# Mutating a minibinder against a LysR-type helix-turn-helix domain

A tyrosine on one of the target's helices lay within reach of both binding helices of the starting design, amid a strip of leucine, isoleucine and methionine side chains. The target was an HTH lysR-type domain-containing protein from Bacillota, possibly just one domain of it, and the design was a 94-residue minibinder. All structures and binding outcomes here came from computation, and none was measured.

Target sequence: MKKDQLKNFVEVADCGSINKAAEKLYISQPSLSRSIHALEEEMGRKLFIRSNRGITLTPTGNLLYYYARSILNQFRVLERLKKIRK

Starting design: HEEEELVEKLVQIFEDFLDKFVSKIEELIGKNPDFPYDDELPPEFIKHMFRFLAKVLMDEMLEVIESEAAKAKLKAKLEELKEKYEEKLEEVLA

Predicted structure:
């Protein structure tokens, strides 16, 4: 699901490690890796750079991260609005 | 009633996000037309990112509304805003 892809992306960016992010999300590392690759295919661009220091954001990744955090915050607002209605 | 008030609140949240998107891009280009742009951030990619993020948020907002009539009204308002801000974005990227 596309909102899950953004959530996964932000967690990997925050952790600097797919392995650590997978632990926090309680999903397998292969599943998280596939989610990141699917998002990169959707964007048509790589979002992360792998190096001997770990994982960091590309320029594309930095821009997406800026907006993804805003959207994730809005998802929390939307969930509260759903609960108030129900 | 309450559902109409909720629709207007969602519309405002959506517009605020779209405005933030376009304003940030305008800021980055205005300060340095070549920054941060290189082969990784071409205008068509920025437009694609806009469309992708707008659709993700719109789809989640439509799930807040139960009435099909209110969903249709909300969707129409969100599509109008998306078109308005996409046009603004194209002007900024020109």
């Amino acid at each position: 699901m596309k909102k899950d892809q953004l959530k996964n992306f932000v967690e990997v960016a925050d952790c600097g490690s797919i392995n650590k992010a997978a632990e926090k999300l309680y999903i397998s590392q292969p599943s998280l890796s596939r989610s990141i690759h699917a998002l990169e295919e959707e964007m048509g661009r790589k979002l992360f750079i792998r190096s001997n220091r770990g994982i960091t954001l590309t320029p594309t990744g930095n821009l997406l991260y800026y907006y993804a955090r805003s959207i994730l915050n809005q998802f929390r607002v939307l969930e509260r609005l759903k609960k108030i209605r129900k | 009633h309450e559902e109409e008030e909720l629709v207007e609140k969602l519309v405002q949240i959506f517009e605020d996000f779209l405005d933030k998107f376009v304003s940030k891009i305008e800021e980055l280009i205005g300060k340095n037309p070549d920054f941060p742009y290189d082969d990784e951030l071409p205008p068509e990619f920025i437009k694609h990112m806009f469309r992708f993020l707008a659709k993700v948020l719109m789809d989640e907002m439509l799930e807040v509304i139960e009435s099909e009539a209110a969903k249709a009204k909300l969707k129409a308002k969100l599509e109008e805003l998306k078109e308005k801000y996409e046009e603004k974005l194209e002007e900024v990227l020109a």

The binder's first helix ran along the target from Tyr66 to Arg85, and the following loop met the target's Arg45, Pro59 and Thr60. Its second helix covered the target's Leu6, Met43, Leu63, Leu64, Tyr67 and Phe75. Each step made one mutation in the baseline, the best design so far, and was compared with it.

## Step 1: lysine 20 to arginine

Changing lysine 20 to arginine was predicted to be neutral. On the binder's first helix, the lysine had rested against target Tyr66, whereas arginine hydrogen-bonded to target Ser70. One interaction apparently substituted for the other, and the starting design remained the baseline.

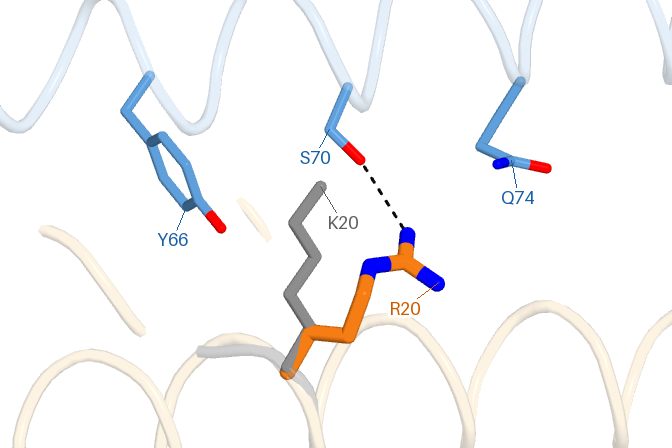
Lysine 20 (old, gray) to arginine (new, orange), with target Tyr66, Ser70 and Gln74 in blue. These views use one predicted model apiece and draw its polar contacts as dashes; the text counts only contacts that most of the models share.

## Step 2: glutamate 40 to aspartate

Glutamate 40 to aspartate was predicted to be tolerated. This loop residue kept its backbone hydrogen bond to target Thr60 and added one to Arg45, but no longer lay against Pro59. Backbone bonds need no particular side chain, which may explain the indifference. Glutamate stayed.

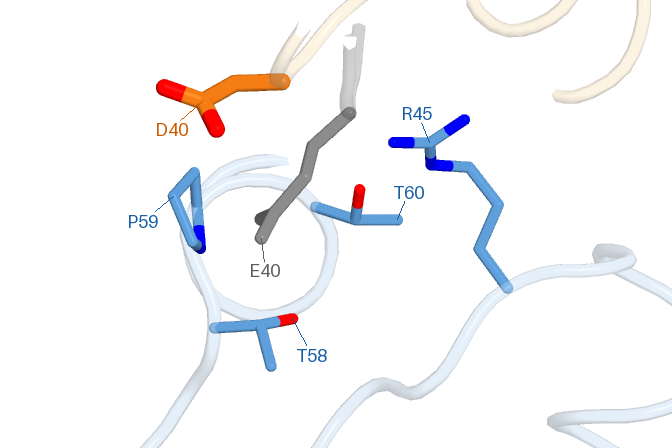
Glutamate 40 to aspartate, near target Arg45, Thr58, Pro59 and Thr60.

## Step 3: glutamate 63 to valine

Predicted affinity held steady with glutamate 63 to valine, late in the second helix. Glutamate had only grazed target Lys82, while valine packed against it. A small nonpolar contact at the rim seemed worth little, and it was not kept.

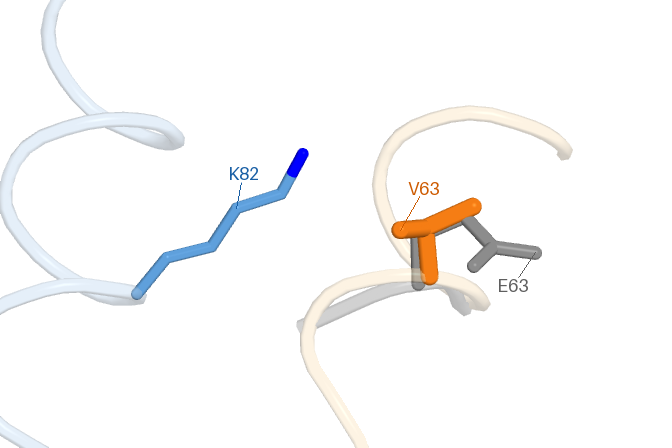
Glutamate 63 to valine, beside target Lys82.

## Step 4: leucine 6 to glutamine

Mutating the binder's leucine 6 to glutamine made no difference to predicted binding. Early in the first helix, leucine had touched target Leu81 and Arg85. Polar glutamine retained only Arg85, suggesting that the Leu81 contact was dispensable. The baseline was unchanged.

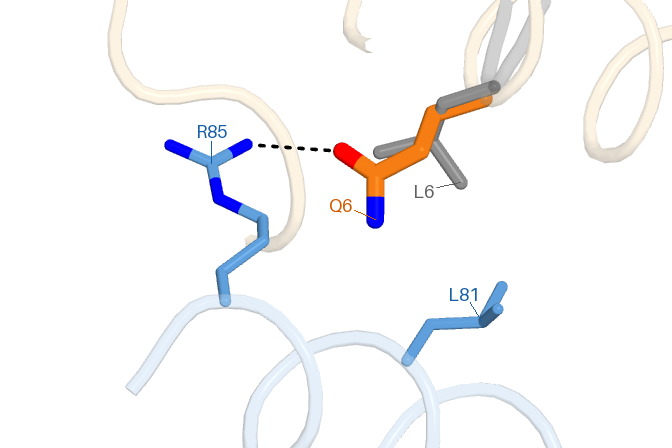
Binder leucine 6 to glutamine, with target Leu81 and Arg85.

## Step 5: leucine 6 to glutamate

Leucine 6 to glutamate was also predicted to be neutral. A salt bridge to target Arg85 replaced the leucine's packing, and binder Glu60 paired with target Lys82. Exposed charge pairs compete with water, perhaps explaining why they brought no net gain. Leucine remained.

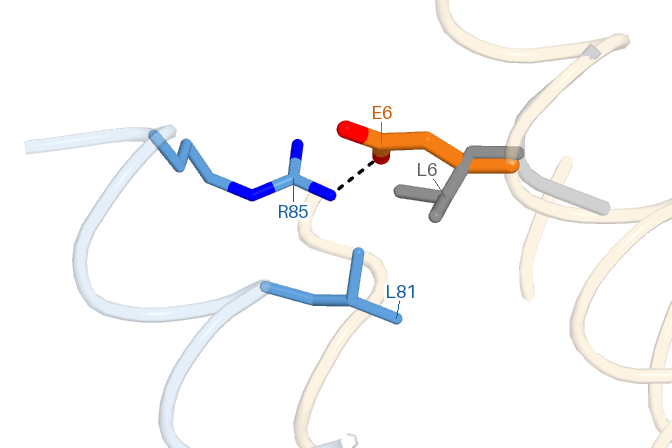
Binder leucine 6 to glutamate, with target Leu81 and Arg85.

## Step 6: glutamate 66 to aspartate

The calculation neither favored nor disfavored glutamate 66 to aspartate, in the loop after the second helix. Both acids merely brushed target Arg85 and Lys86, so shortening the side chain had little to disturb. The mutation was set aside.

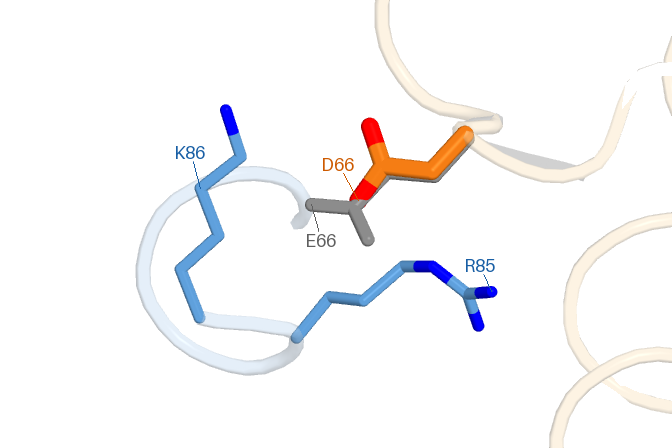
Glutamate 66 to aspartate, near target Arg85 and Lys86.

## Step 7: leucine 10 to lysine

Leucine 10 to lysine was predicted to be tolerated. From the first helix, leucine had scarcely reached target Leu78 and Leu81. Lysine packed against Leu78, as its long hydrocarbon stem allows, and binder Glu60 also met that residue. These additions did not displace the baseline.

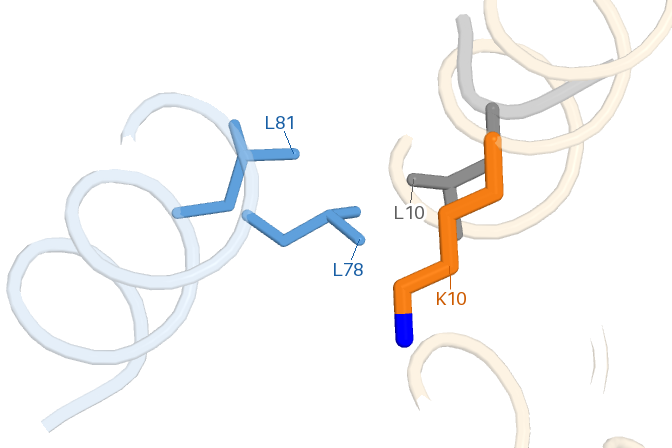
Leucine 10 to lysine, with target Leu78 and Leu81.

## Step 8: leucine 6 to methionine

With leucine 6 to methionine, the design was predicted to bind about as tightly as before. Methionine held target Leu81 and let go of Arg85, the reverse of glutamine. Neither contact appeared essential, and leucine was retained.

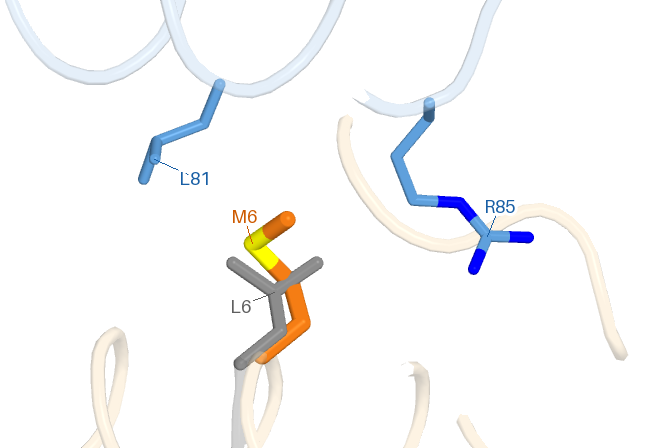
Binder leucine 6 to methionine, with target Leu81 and Arg85.

## Step 9: glutamate 63 to aspartate

Glutamate 63 to aspartate left predicted affinity level and was not adopted. The shorter acid, like the original, hardly reached target Lys82. Together with the valine result, this suggested that the position contributed little.

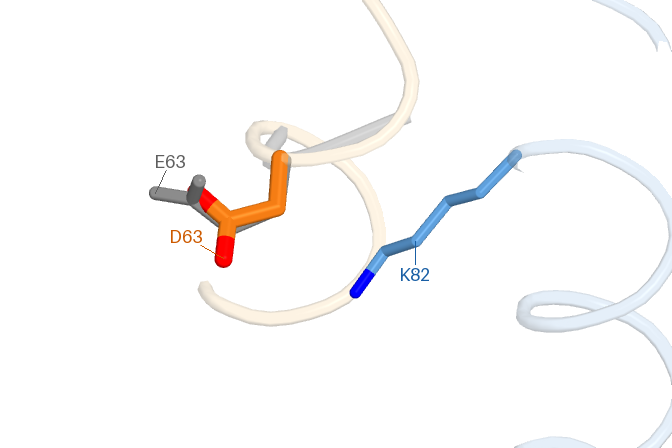
Glutamate 63 to aspartate, beside target Lys82.

## Step 10: methionine 49 to valine

Predicted affinity fell with methionine 49 to valine. Methionine had extended from the second helix to target Leu63, Leu64 and Tyr67, in the middle of the site. Valine made only glancing contact with target Met43, Leu63 and Leu64. Short and branched, it probably left this hydrophobic patch underfilled, even though binder Phe45 now met Leu63. Methionine stayed.

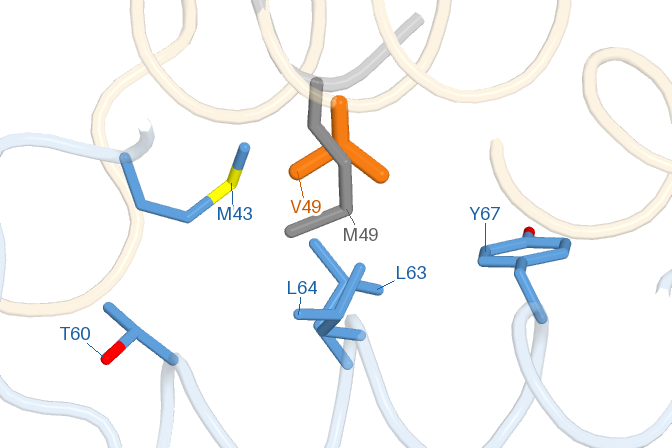
Methionine 49 to valine, among target Met43, Thr60, Leu63, Leu64 and Tyr67.

## Step 11: leucine 10 to methionine

Leucine 10 to methionine was predicted to be neutral. Like lysine, this flexible side chain packed against target Leu78, which leucine had only skimmed. Closer contact there seemed unhelpful whether the residue was charged or nonpolar, so the baseline stood.

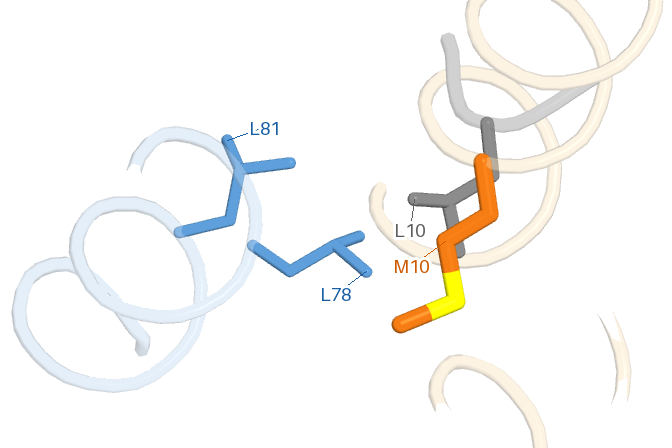
Leucine 10 to methionine, with target Leu78 and Leu81.

## Step 12: phenylalanine 52 to valine

Phenylalanine 52 to valine, in the second helix, was predicted to be tolerated. The ring had covered target Lys2, Leu6, Leu39, Glu42 and Met43. Valine kept only Met43, and binder His48 lost a hydrogen bond to target Glu42. Both valine and binder Val56 picked up target Met1, which may have offset the losses. Phenylalanine was retained.

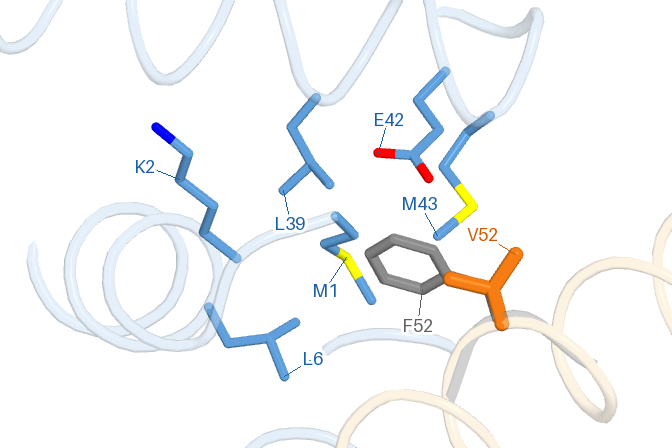
Phenylalanine 52 to valine, with target Met1, Lys2, Leu6, Leu39, Glu42 and Met43.

## Step 13: phenylalanine 21 to leucine

Predicted binding was unmoved by phenylalanine 21 to leucine. This first-helix position kept both its packing and its backbone hydrogen bond with target Tyr67, so an aromatic ring seemed unnecessary. Binder Ile25 also reached Tyr67, and binder Val56 and Leu57 reached target Ile71, but the baseline did not change.

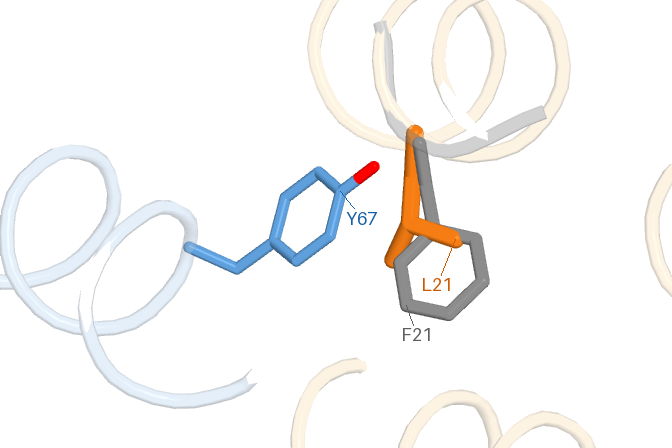
Phenylalanine 21 to leucine, beside target Tyr67.

## Step 14: phenylalanine 21 to alanine

Phenylalanine 21 to alanine was likewise predicted to be neutral, and was not kept. Even a methyl group touched target Tyr67, and the backbone hydrogen bond survived. Helix placement probably mattered more here than side-chain size.

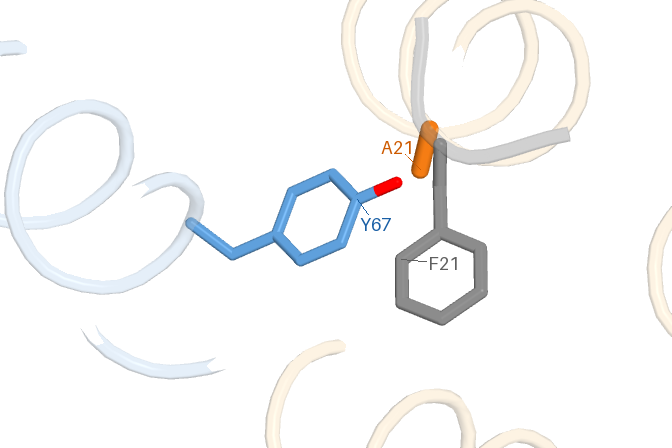
Phenylalanine 21 to alanine, beside target Tyr67.

## Step 15: phenylalanine 52 to aspartate

Phenylalanine 52 to aspartate left predicted affinity about the same. The ring's packing disappeared, the new acid sat near the like charge of target Glu42, and binder His48 lost its hold on target Glu42 and Met43. As with valine, target Met1 made new contacts, here with binder Asp52, Leu53 and Val56. The contacts did not fully explain such tolerance. Phenylalanine stayed.

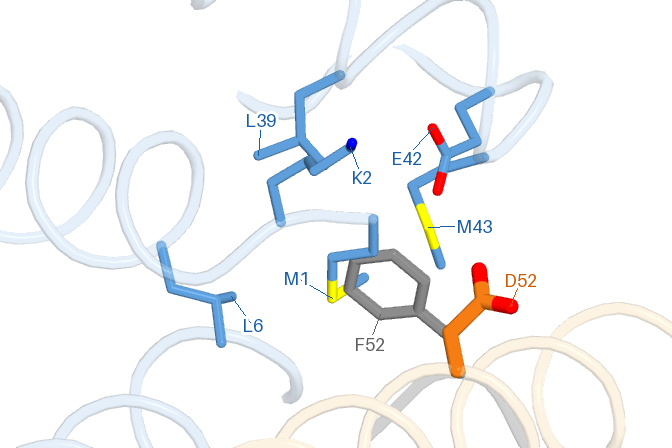
Phenylalanine 52 to aspartate, with target Met1, Lys2, Leu6, Leu39, Glu42 and Met43.

## Step 16: lysine 24 to proline

Lysine 24 to proline was predicted to be tolerated. Lysine had lain across target Tyr66 and Tyr67, while proline only grazed Tyr67. Proline also tends to disrupt helices, so the absence of a penalty in the first helix had no clear explanation. It was not carried forward.

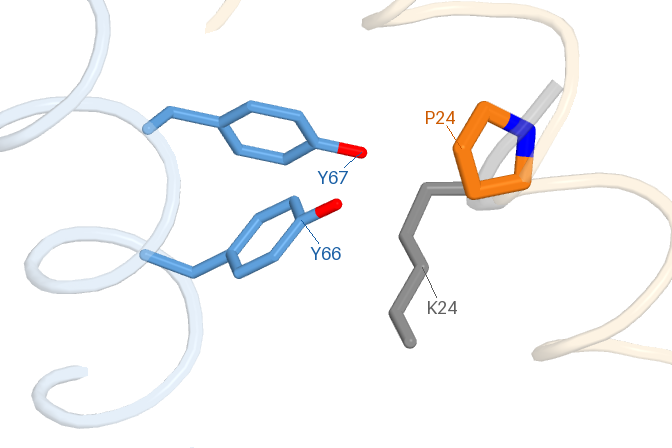
Lysine 24 to proline, near target Tyr66 and Tyr67.

## Step 17: lysine 20 to phenylalanine

Predicted affinity rose with lysine 20 to phenylalanine. Where lysine had met only target Tyr66, the ring packed against Tyr66, Tyr67 and Ser70. A flat, nonpolar side chain probably covered the neighboring tyrosines better than either lysine or arginine could. This design became the baseline.

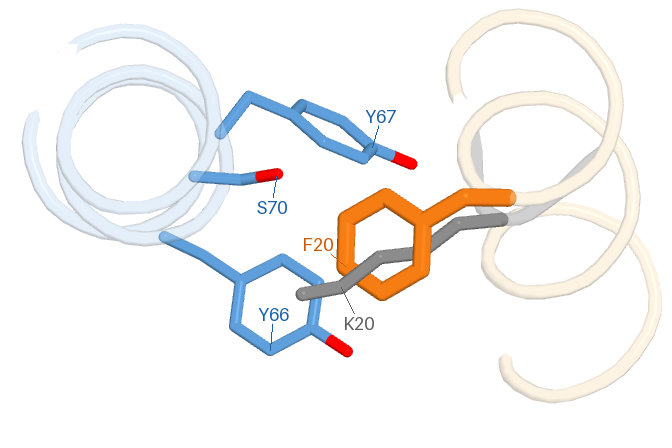
Lysine 20 to phenylalanine, with target Tyr66, Tyr67 and Ser70.

## Step 18: histidine 48 to asparagine

Histidine 48 to asparagine, added to the Phe20 baseline, was predicted to be beneficial. In the second helix, histidine had hydrogen-bonded to the side chain and backbone of target Glu42. Asparagine bonded instead to the backbone of target Met43 and still packed against that residue. Binder Lys55 gained contact with target Lys2, while Phe20 drew away from target Ser70. The compact amide may have fitted this helix end better, though the contacts alone did not settle the cause. The mutation was kept.

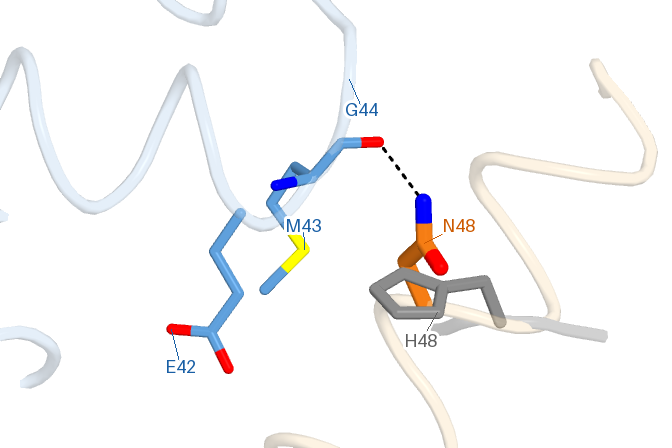
Histidine 48 to asparagine, with target Glu42, Met43 and Gly44.

## The resulting design

The best design carried lysine 20 to phenylalanine and histidine 48 to asparagine. It was predicted to bind more tightly than the starting design, with a confidently modelled interface.

Final sequence: HEEEELVEKLVQIFEDFLDFFVSKIEELIGKNPDFPYDDELPPEFIKNMFRFLAKVLMDEMLEVIESEAAKAKLKAKLEELKEKYEEKLEEVLA

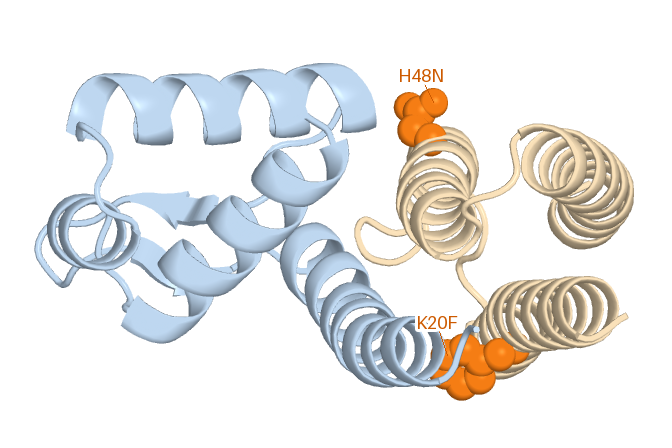
The whole final complex, with the target pale blue, the binder pale orange and the side chains that differ from the start as orange spheres.

## What this target wants from a binder

The predictions favored a long hydrophobic side chain at binder position 49, reaching target Leu63, Leu64 and Tyr67. They preferred an aromatic ring to a positive charge at position 20, against target Tyr66 and Tyr67. At position 48, they favored a small amide that could hydrogen-bond to the backbone of target Met43.

Binder Phe17, Phe45, Leu53, Val56, Leu57 and Met61 supplied further nonpolar packing in the final model, and binder Glu60 paired with target Lys3, but these positions were never mutated. Positions 21, 24 and 52 accepted very different side chains despite their contacts, so touching the target did not by itself make a residue important.

The calculations argued against shortening Met49 to a small branched residue. They also gave no reward for the changes of charge or packing tried at binder positions 6, 10, 40, 63 and 66. What they favored was filling the central hydrophobic patch, covering the paired tyrosines and placing a compact hydrogen-bonding group beside target Met43.